Researcher: The target is a phage tail protein from Selenomonas: MDTWTTYEDACKHVGEMMETLKERLEYVSKPLEQMECLYAKGVTKVCRPDAAGRKKRCRVGMKYQWKTELSTADAEQIWGAFQRFFAETPFSNIERMENNEELGRYTFTAVDAIGDEISCNIYLPNEWNIPQICLTAFVASRYRAADDTEAS

The starting minibinder is: NSKEEEIEKLREMKKELMEMYKKLYEEFSENEGKEEDFEEYQAAVKIIQELLVIIYFELKRLQ

Predicted structure:
């Protein structure tokens, strides 16, 4: 099972991946190792009822934040670690969005087939940014365990 | 408006956005742990960050 069938299972698994990725980045990047990391568990959003009257739920804004200064070399190192972490996972759509790197902003994303997403955003110190790095997750919509196939 | 006037307006907008961003950044650090505040913080910061990107590239085009 590579997509986790219930909302509860998906939130647990994505949360575990986020925590493991956080620890991996803290291990490979000195600026993160030395910093206290702020955490937000995110919020649950309820979707409109489907044809059977059941409601799916997603989770938005699960986040880790380090208030620290990174260099371009740090950003490249973190990109490498990000790619290695998601290699051979269901998050097979791994991308780096380069259009804002001129502004000192790096964005890496990993998305699975259902649309669960984990992203890393790095803001280098300059007059256009406040220096920081964030990991953020979106858990795509699913039924709760109580609602899943319960009509049967 | 002249090119110079347009550049000045963009620089003023950038200044105001950065001041708002810094204020939000500092306020969130002081309010850590409130989920409602964090969601509002994220939404506001995202808008500011996107506007700063737009201003950056527009200034680059004009200069």
């Amino acid at each position: 099972m590579d997509t986790w069938t219930t909302y509860e299972d998906a939130c647990k698994h994505v949360g575990e991946m986020m925590e493991t990725l956080k620890e991996r980045l803290e291990y490979v990047s000195k600026p993160l190792e030395q910093m206290e990391c702020l955490y937000a568990k995110g919020v649950t959003k309820v979707c409109r009822p489907d044809a059977a009257g059941r409601k799916k739920r997603c989770r938005v804004g699960m986040k880790y934040q380090w208030k620290t200064e990174l260099s371009t070399a740090d950003a490249e190192q973190i990109w490498g670690a990000f790619q290695r972490f998601f290699a051979e996972t269901p998050f097979s759509n791994i991308e780096r969005m380069e259009n804002n790197e001129e502004l000192g902003r790096y964005t890496f994303t990993a998305v699975d087939a259902i649309g669960d997403e984990i992203s890393c955003n790095i803001y280098l110190p300059n007059e256009w940014n406040i220096p920081q790095i964030c990991l953020t997750a979106f858990v795509a919509s699913r039924y709760r365990a109580a609602d899943d196939t319960e009509a049967s | 408006n002249s090119k110079e006037e347009e550049i000045e307006k963009l620089r003023e907008m950038k200044k105001e956005l950065m001041e708002m961003y810094k204020k939000l950044y500092e306020e969130f650090s002081e309010n850590e742990g409130k989920e409602e505040d964090f969601e509002e913080y994220q939404a506001a910061v995202k808008i500011i960050q996107e506007l700063l990107v737009i201003i950056y590239f527009e200034l680059k085009r004009l200069q």

How does it sit?

Modeller: Every structure and binding effect here is a computed estimate, not a measurement. The binder's two helices gather Met18, Leu52, Ile55, Tyr56 and Leu59 around the target's loop residue Trp128, while Tyr21 and Tyr25 cover target Ile130. Binder Phe38 lies against the target's strands, and binder Lys14, Glu39 and Lys60 form salt bridges with target Glu127, Lys45 and Glu102, respectively.

Researcher: Is K22Y/E35G/A43K affinity-enhancing, affinity-reducing or neutral?

Modeller: Neutral, as predicted against the start, which remains our reference. Binder position 22 contacts target Ile130 with either side chain. In the binder's loop, Gly35 gives up target Lys41, while binder Lys43 brings a like charge near target Lys45.

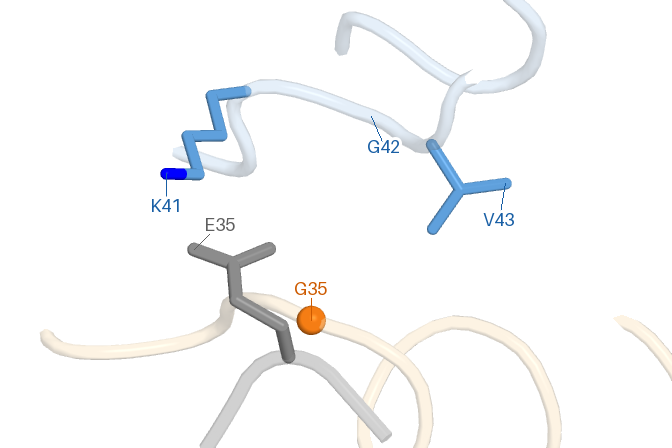
E35G beside target Lys41, Gly42 and Val43, with the old side chain gray, the new orange and target residues blue. Dashes in these pictures mark polar contacts in a single prediction; some don't hold up in repeat predictions, and the text doesn't count them.

Researcher: Does Y25S/V53I improve binding?

Modeller: No, a large predicted regression. In helix 1, Ser25 hydrogen-bonds to target Lys67 but loses tyrosine's packing against Lys67 and Ile130. In helix 2, Ile53 keeps valine's contacts and adds target Arg105, so the missing ring is the likelier cause.

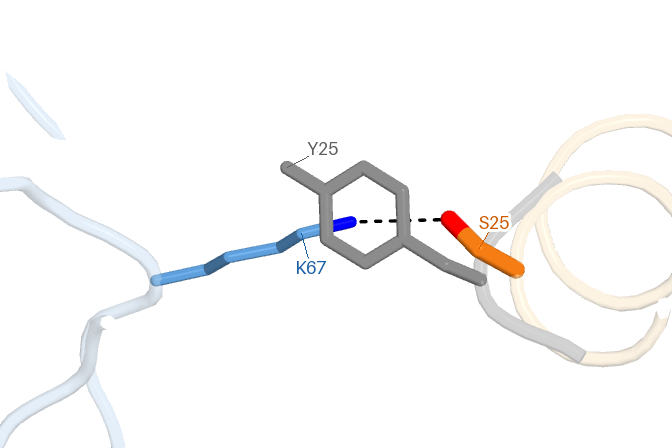
Y25S near target Lys67, with the old binder overlaid on the new pose.

Researcher: Up, down or flat for Y21K/L52Y?

Modeller: Predicted binding is sharply down. Binder Tyr21 contacts target Ile130 and Gln132 in the reference, and binder Leu52 meets target Trp128. The candidate cannot be placed reliably, so its contacts offer no explanation.

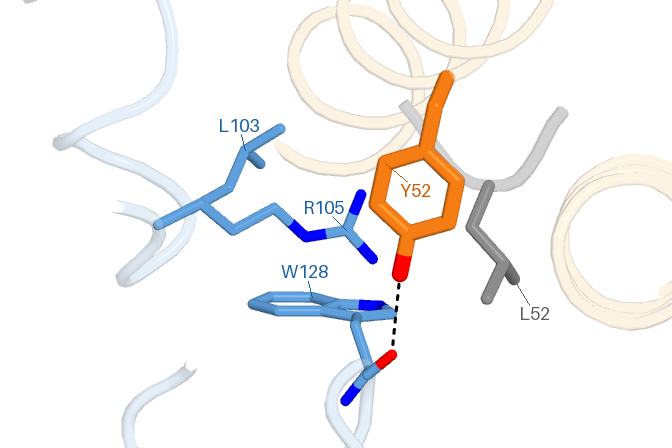
L52Y beside target Leu103, Arg105 and Trp128.

Researcher: How would you classify Y21A/Y56D?

Modeller: Strongly affinity-reducing in the prediction, with no dependable pose. Both binder rings go, including Tyr56, which hydrogen-bonds to target Glu102 and lies against Leu103 and Trp128. Aspartate might repel that glutamate.

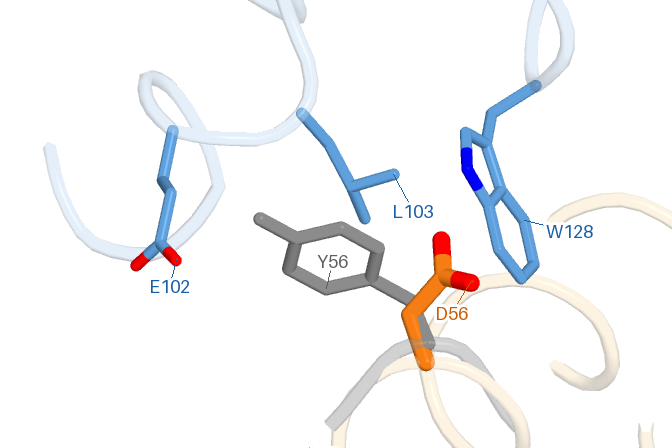
Y56D overlaid on the reference pose, with target Glu102, Leu103 and Trp128.

Researcher: Is E35G/Q49E an improvement?

Modeller: Yes, a predicted improvement, and it becomes the reference. Binder Gly35 only grazes the target around Lys41. In helix 2, Glu49 keeps glutamine's hydrogen bonds to target Arg105 and Tyr123 and adds packing against Arg105. Binder Phe28 also gains contacts. Glycine may let the loop settle differently, but neither mutation is tested alone.

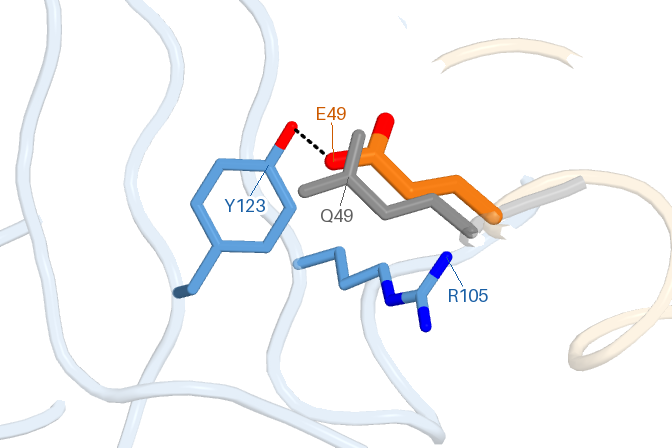
Q49E with target Arg105 and Tyr123.

Researcher: Which way does S29A/E36M/F57A move binding?

Modeller: The prediction is flat. Binder position 29 stays marginal, Met36 loses a faint contact with target Val43, and binder Ala57 loses the ring's packing against target Leu103. Those contacts seem dispensable.

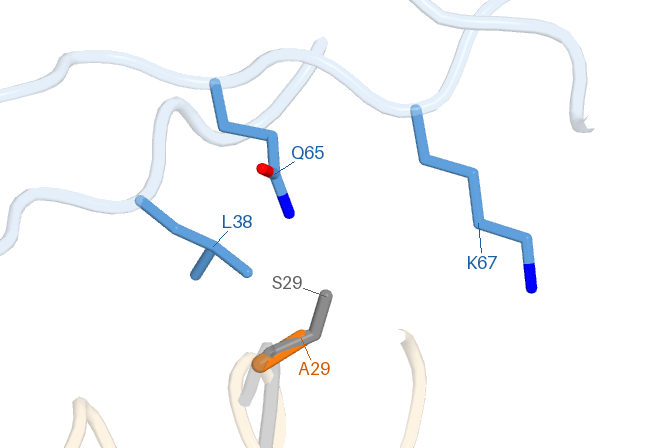
S29A near target Leu38, Gln65 and Lys67.

Researcher: Is K3R/V53A enhancing, reducing or neutral?

Modeller: Computed as neutral. Binder position 3 has no lasting target contact either way. Ala53 merely brushes target Asn100 and Leu103, where valine packs, suggesting that this packing contributes little.

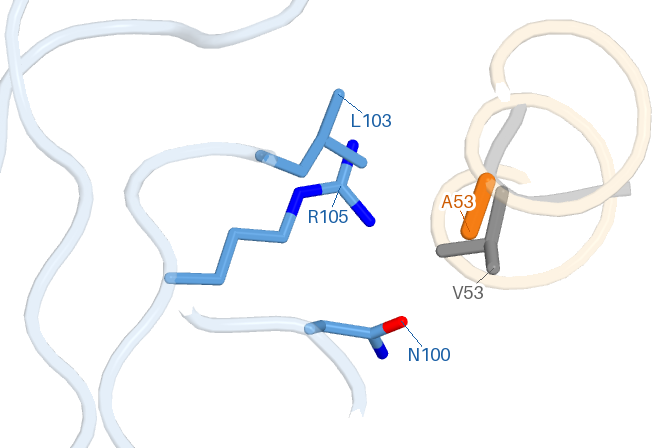
V53A with target Asn100, Leu103 and Arg105.

Researcher: Does F28Y/F57Y bind better?

Modeller: No, predicted binding is neither better nor worse. Binder Tyr28 loses close packing against target Ala40 and Lys63, while binder Tyr57 trades target Leu103 for a hydrogen bond to the backbone of target Asn99. Gains and losses may cancel.

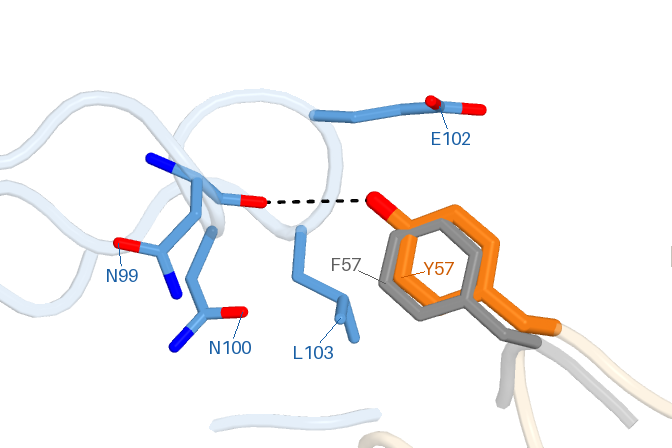
F57Y beside target Asn99, Asn100, Glu102 and Leu103.

Researcher: Up, down or flat with K22Y/S29L/Q42D?

Modeller: Up, by prediction, making this the new reference. In helix 2, Asp42 turns glutamine's hydrogen bond with target Lys63 into a salt bridge. Binder Tyr22 retains target Ile130, and binder Leu29 stays peripheral. The charge pair is a plausible cause, though it is not isolated.

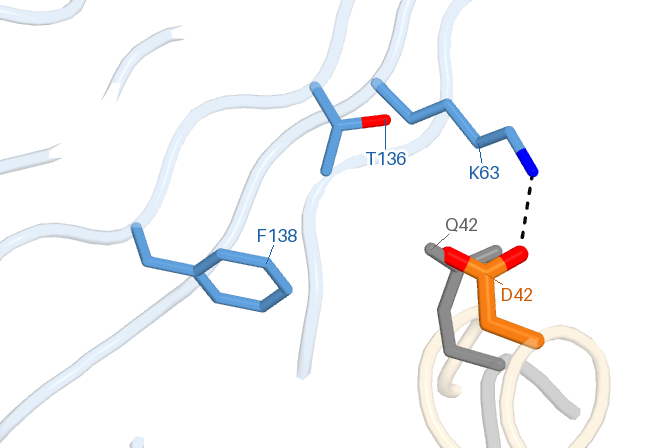
Q42D with target Lys63, Thr136 and Phe138.

Researcher: What class does K14Y/Y25M/Y56V fall into?

Modeller: It is predicted to be strongly affinity-reducing. The binder loses Lys14, which pairs with target Glu127, and two rings that cover target Ile130 and Trp128. The pose is too uncertain to describe new contacts.

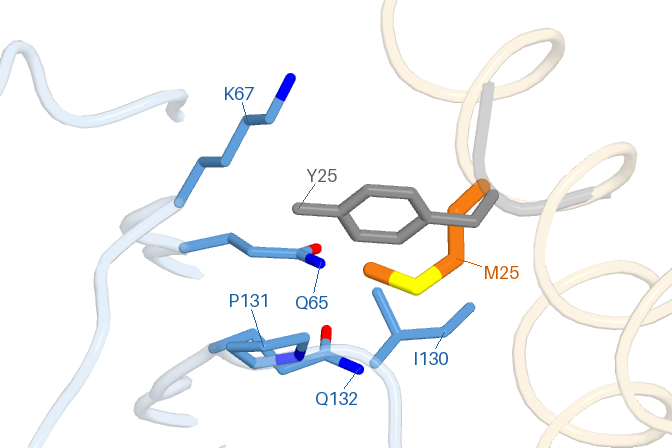
Y25M overlaid on the reference pose, near target Lys67, Ile130 and Gln132.

Researcher: Does K14H/V53W/I55V improve things?

Modeller: No, a large computed regression, without a trustworthy pose. The binder again loses the lysine facing target Glu127, and it shortens Ile55, a neighbour of target Trp128. A bulky binder Trp53 might also crowd a site where alanine is tolerated.

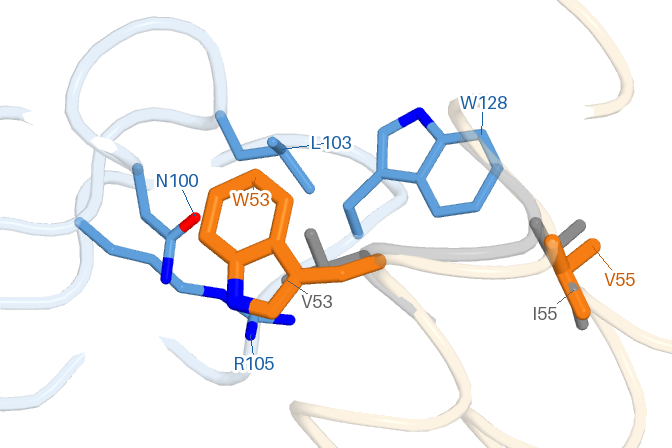
V53W and I55V overlaid on the reference pose, with target Asn100, Leu103, Arg105 and Trp128.

Researcher: How does M18S/Y25F/E49K affect binding?

Modeller: Far down, in the prediction. The mutations remove binder Met18's hydrophobic bulk beside target Trp128, delete binder Tyr25's hydroxyl and reverse the charge facing target Arg105. No reliable placement emerges to show which matters.

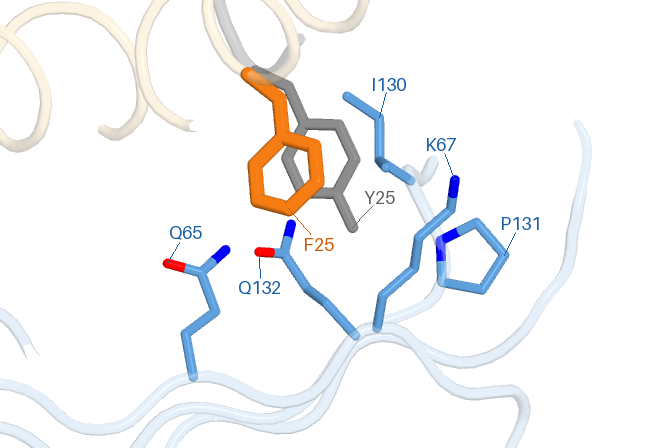
Y25F overlaid on the reference pose, near target Lys67, Ile130 and Gln132.

Researcher: How do you classify E39Q/E49Q?

Modeller: Strongly affinity-reducing, as modelled. Early in helix 2, Gln39 loses glutamate's salt bridges to target Lys45 and Arg59 and its contact with Phe138, resting on target Val43 instead. Binder Gln49 keeps its hydrogen bonds but stops packing against target Arg105. The lost salt bridges look the likelier cause.

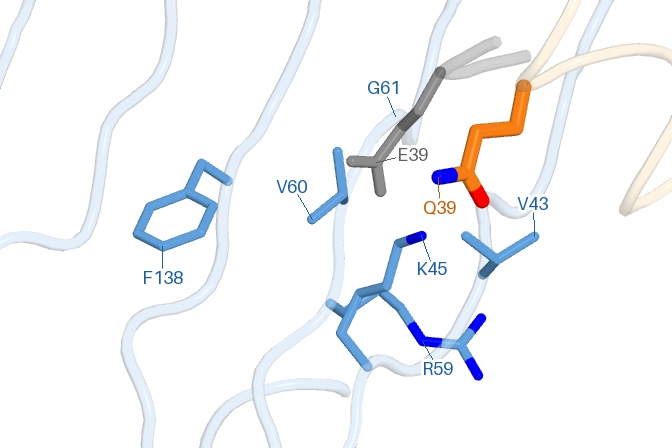
E39Q with target Val43, Lys45, Arg59 and Phe138.

Researcher: Is L29I/E49K/F57L an improvement?

Modeller: No, expected binding is about the same. Binder Ile29 stays marginal, and Leu57 lets go of target Glu102 and Leu103. Binder Lys49 keeps glutamate's contacts with target Arg105 and Tyr123 despite its opposite charge, so packing may matter more than charge there.

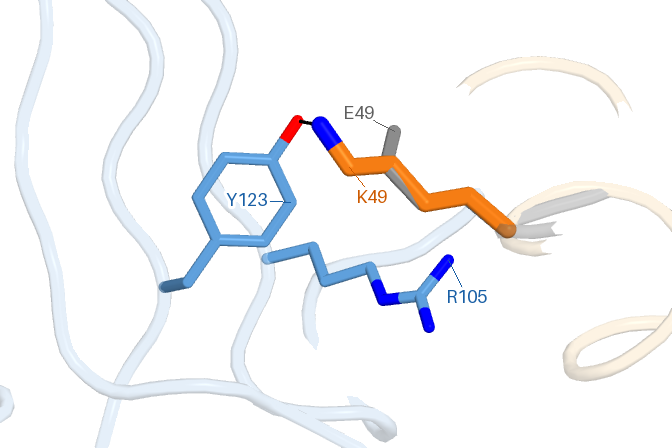
E49K with target Arg105 and Tyr123.

Researcher: Up, down or flat for Y25W/E39V?

Modeller: Predicted binding is down. Binder Trp25 keeps target Ile130 and Gln132, adding Lys67 and a hydrogen bond to Gln132. Binder Val39, however, swaps both salt bridges for contact with target Val43, which probably outweighs anything the larger ring offers.

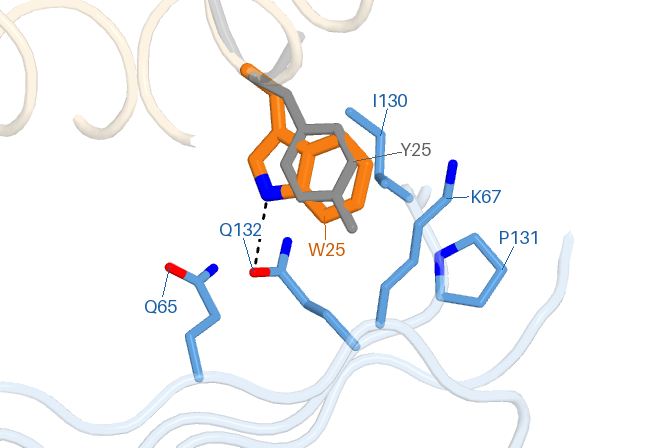
Y25W near target Lys67, Ile130 and Gln132.

Researcher: Is Y22F/D37N/E39H enhancing, reducing or neutral?

Modeller: Affinity-reducing, by prediction. Binder Phe22 still meets target Ile130, but Asn37 in the binder's loop loses target Val43 and a salt bridge to Lys45. Binder His39 touches that lysine without either of glutamate's salt bridges. This again suggests that the basic patch needs acidic partners.

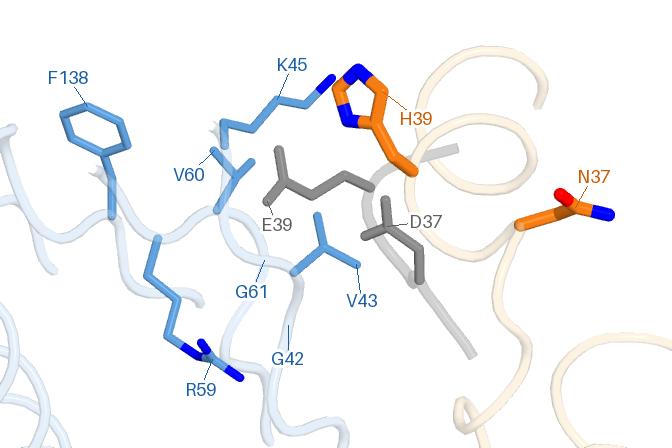
E39H and D37N with target Val43, Lys45, Arg59 and Phe138.

Researcher: Which design is best overall?

Modeller: The best predicted binder carries E35G and Q49E together with K22Y, S29L and Q42D: NSKEEEIEKLREMKKELMEMYYKLYEEFLENEGKGEDFEEYDAAVKIIEELLVIIYFELKRLQ

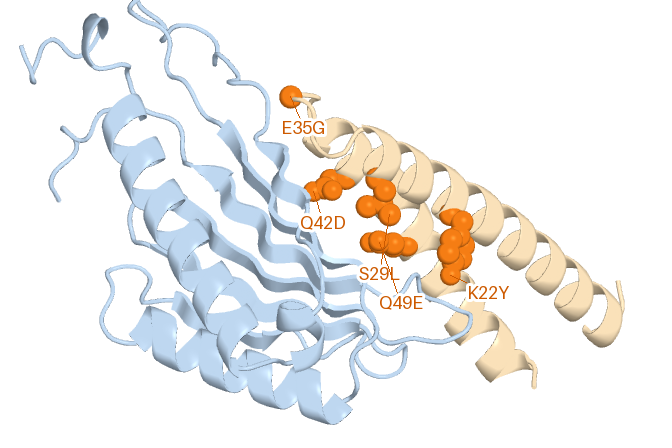
The final complex, with the target pale blue, the binder pale orange and side chains that differ from the start as orange spheres.

Researcher: What does this target want from a binder?

Modeller: The predictions favor acids facing its basic residues: binder Asp37 and Glu39 at target Lys45, Glu39 also at target Arg59, and binder Asp42 at target Lys63, with binder Phe38 packed across the neighbouring strands.

They also favor hydrophobic cover for the target's loop. Binder rings at 21 and 25 lie over target Ile130, and binder Met18, Leu52, Ile55, Tyr56 and Leu59 surround target Trp128, flanked by binder Lys14 and Lys60 pairing with target glutamates. Binder position 49 seems to suit a long polar side chain of either charge, while 29 and 57 tolerate several substitutions.

They argue against neutralizing binder Glu39, replacing Lys14, or giving up the rings at 21, 25 and 56. Each of those mutations comes with others, so the evidence is firmer for these patches than for any single residue.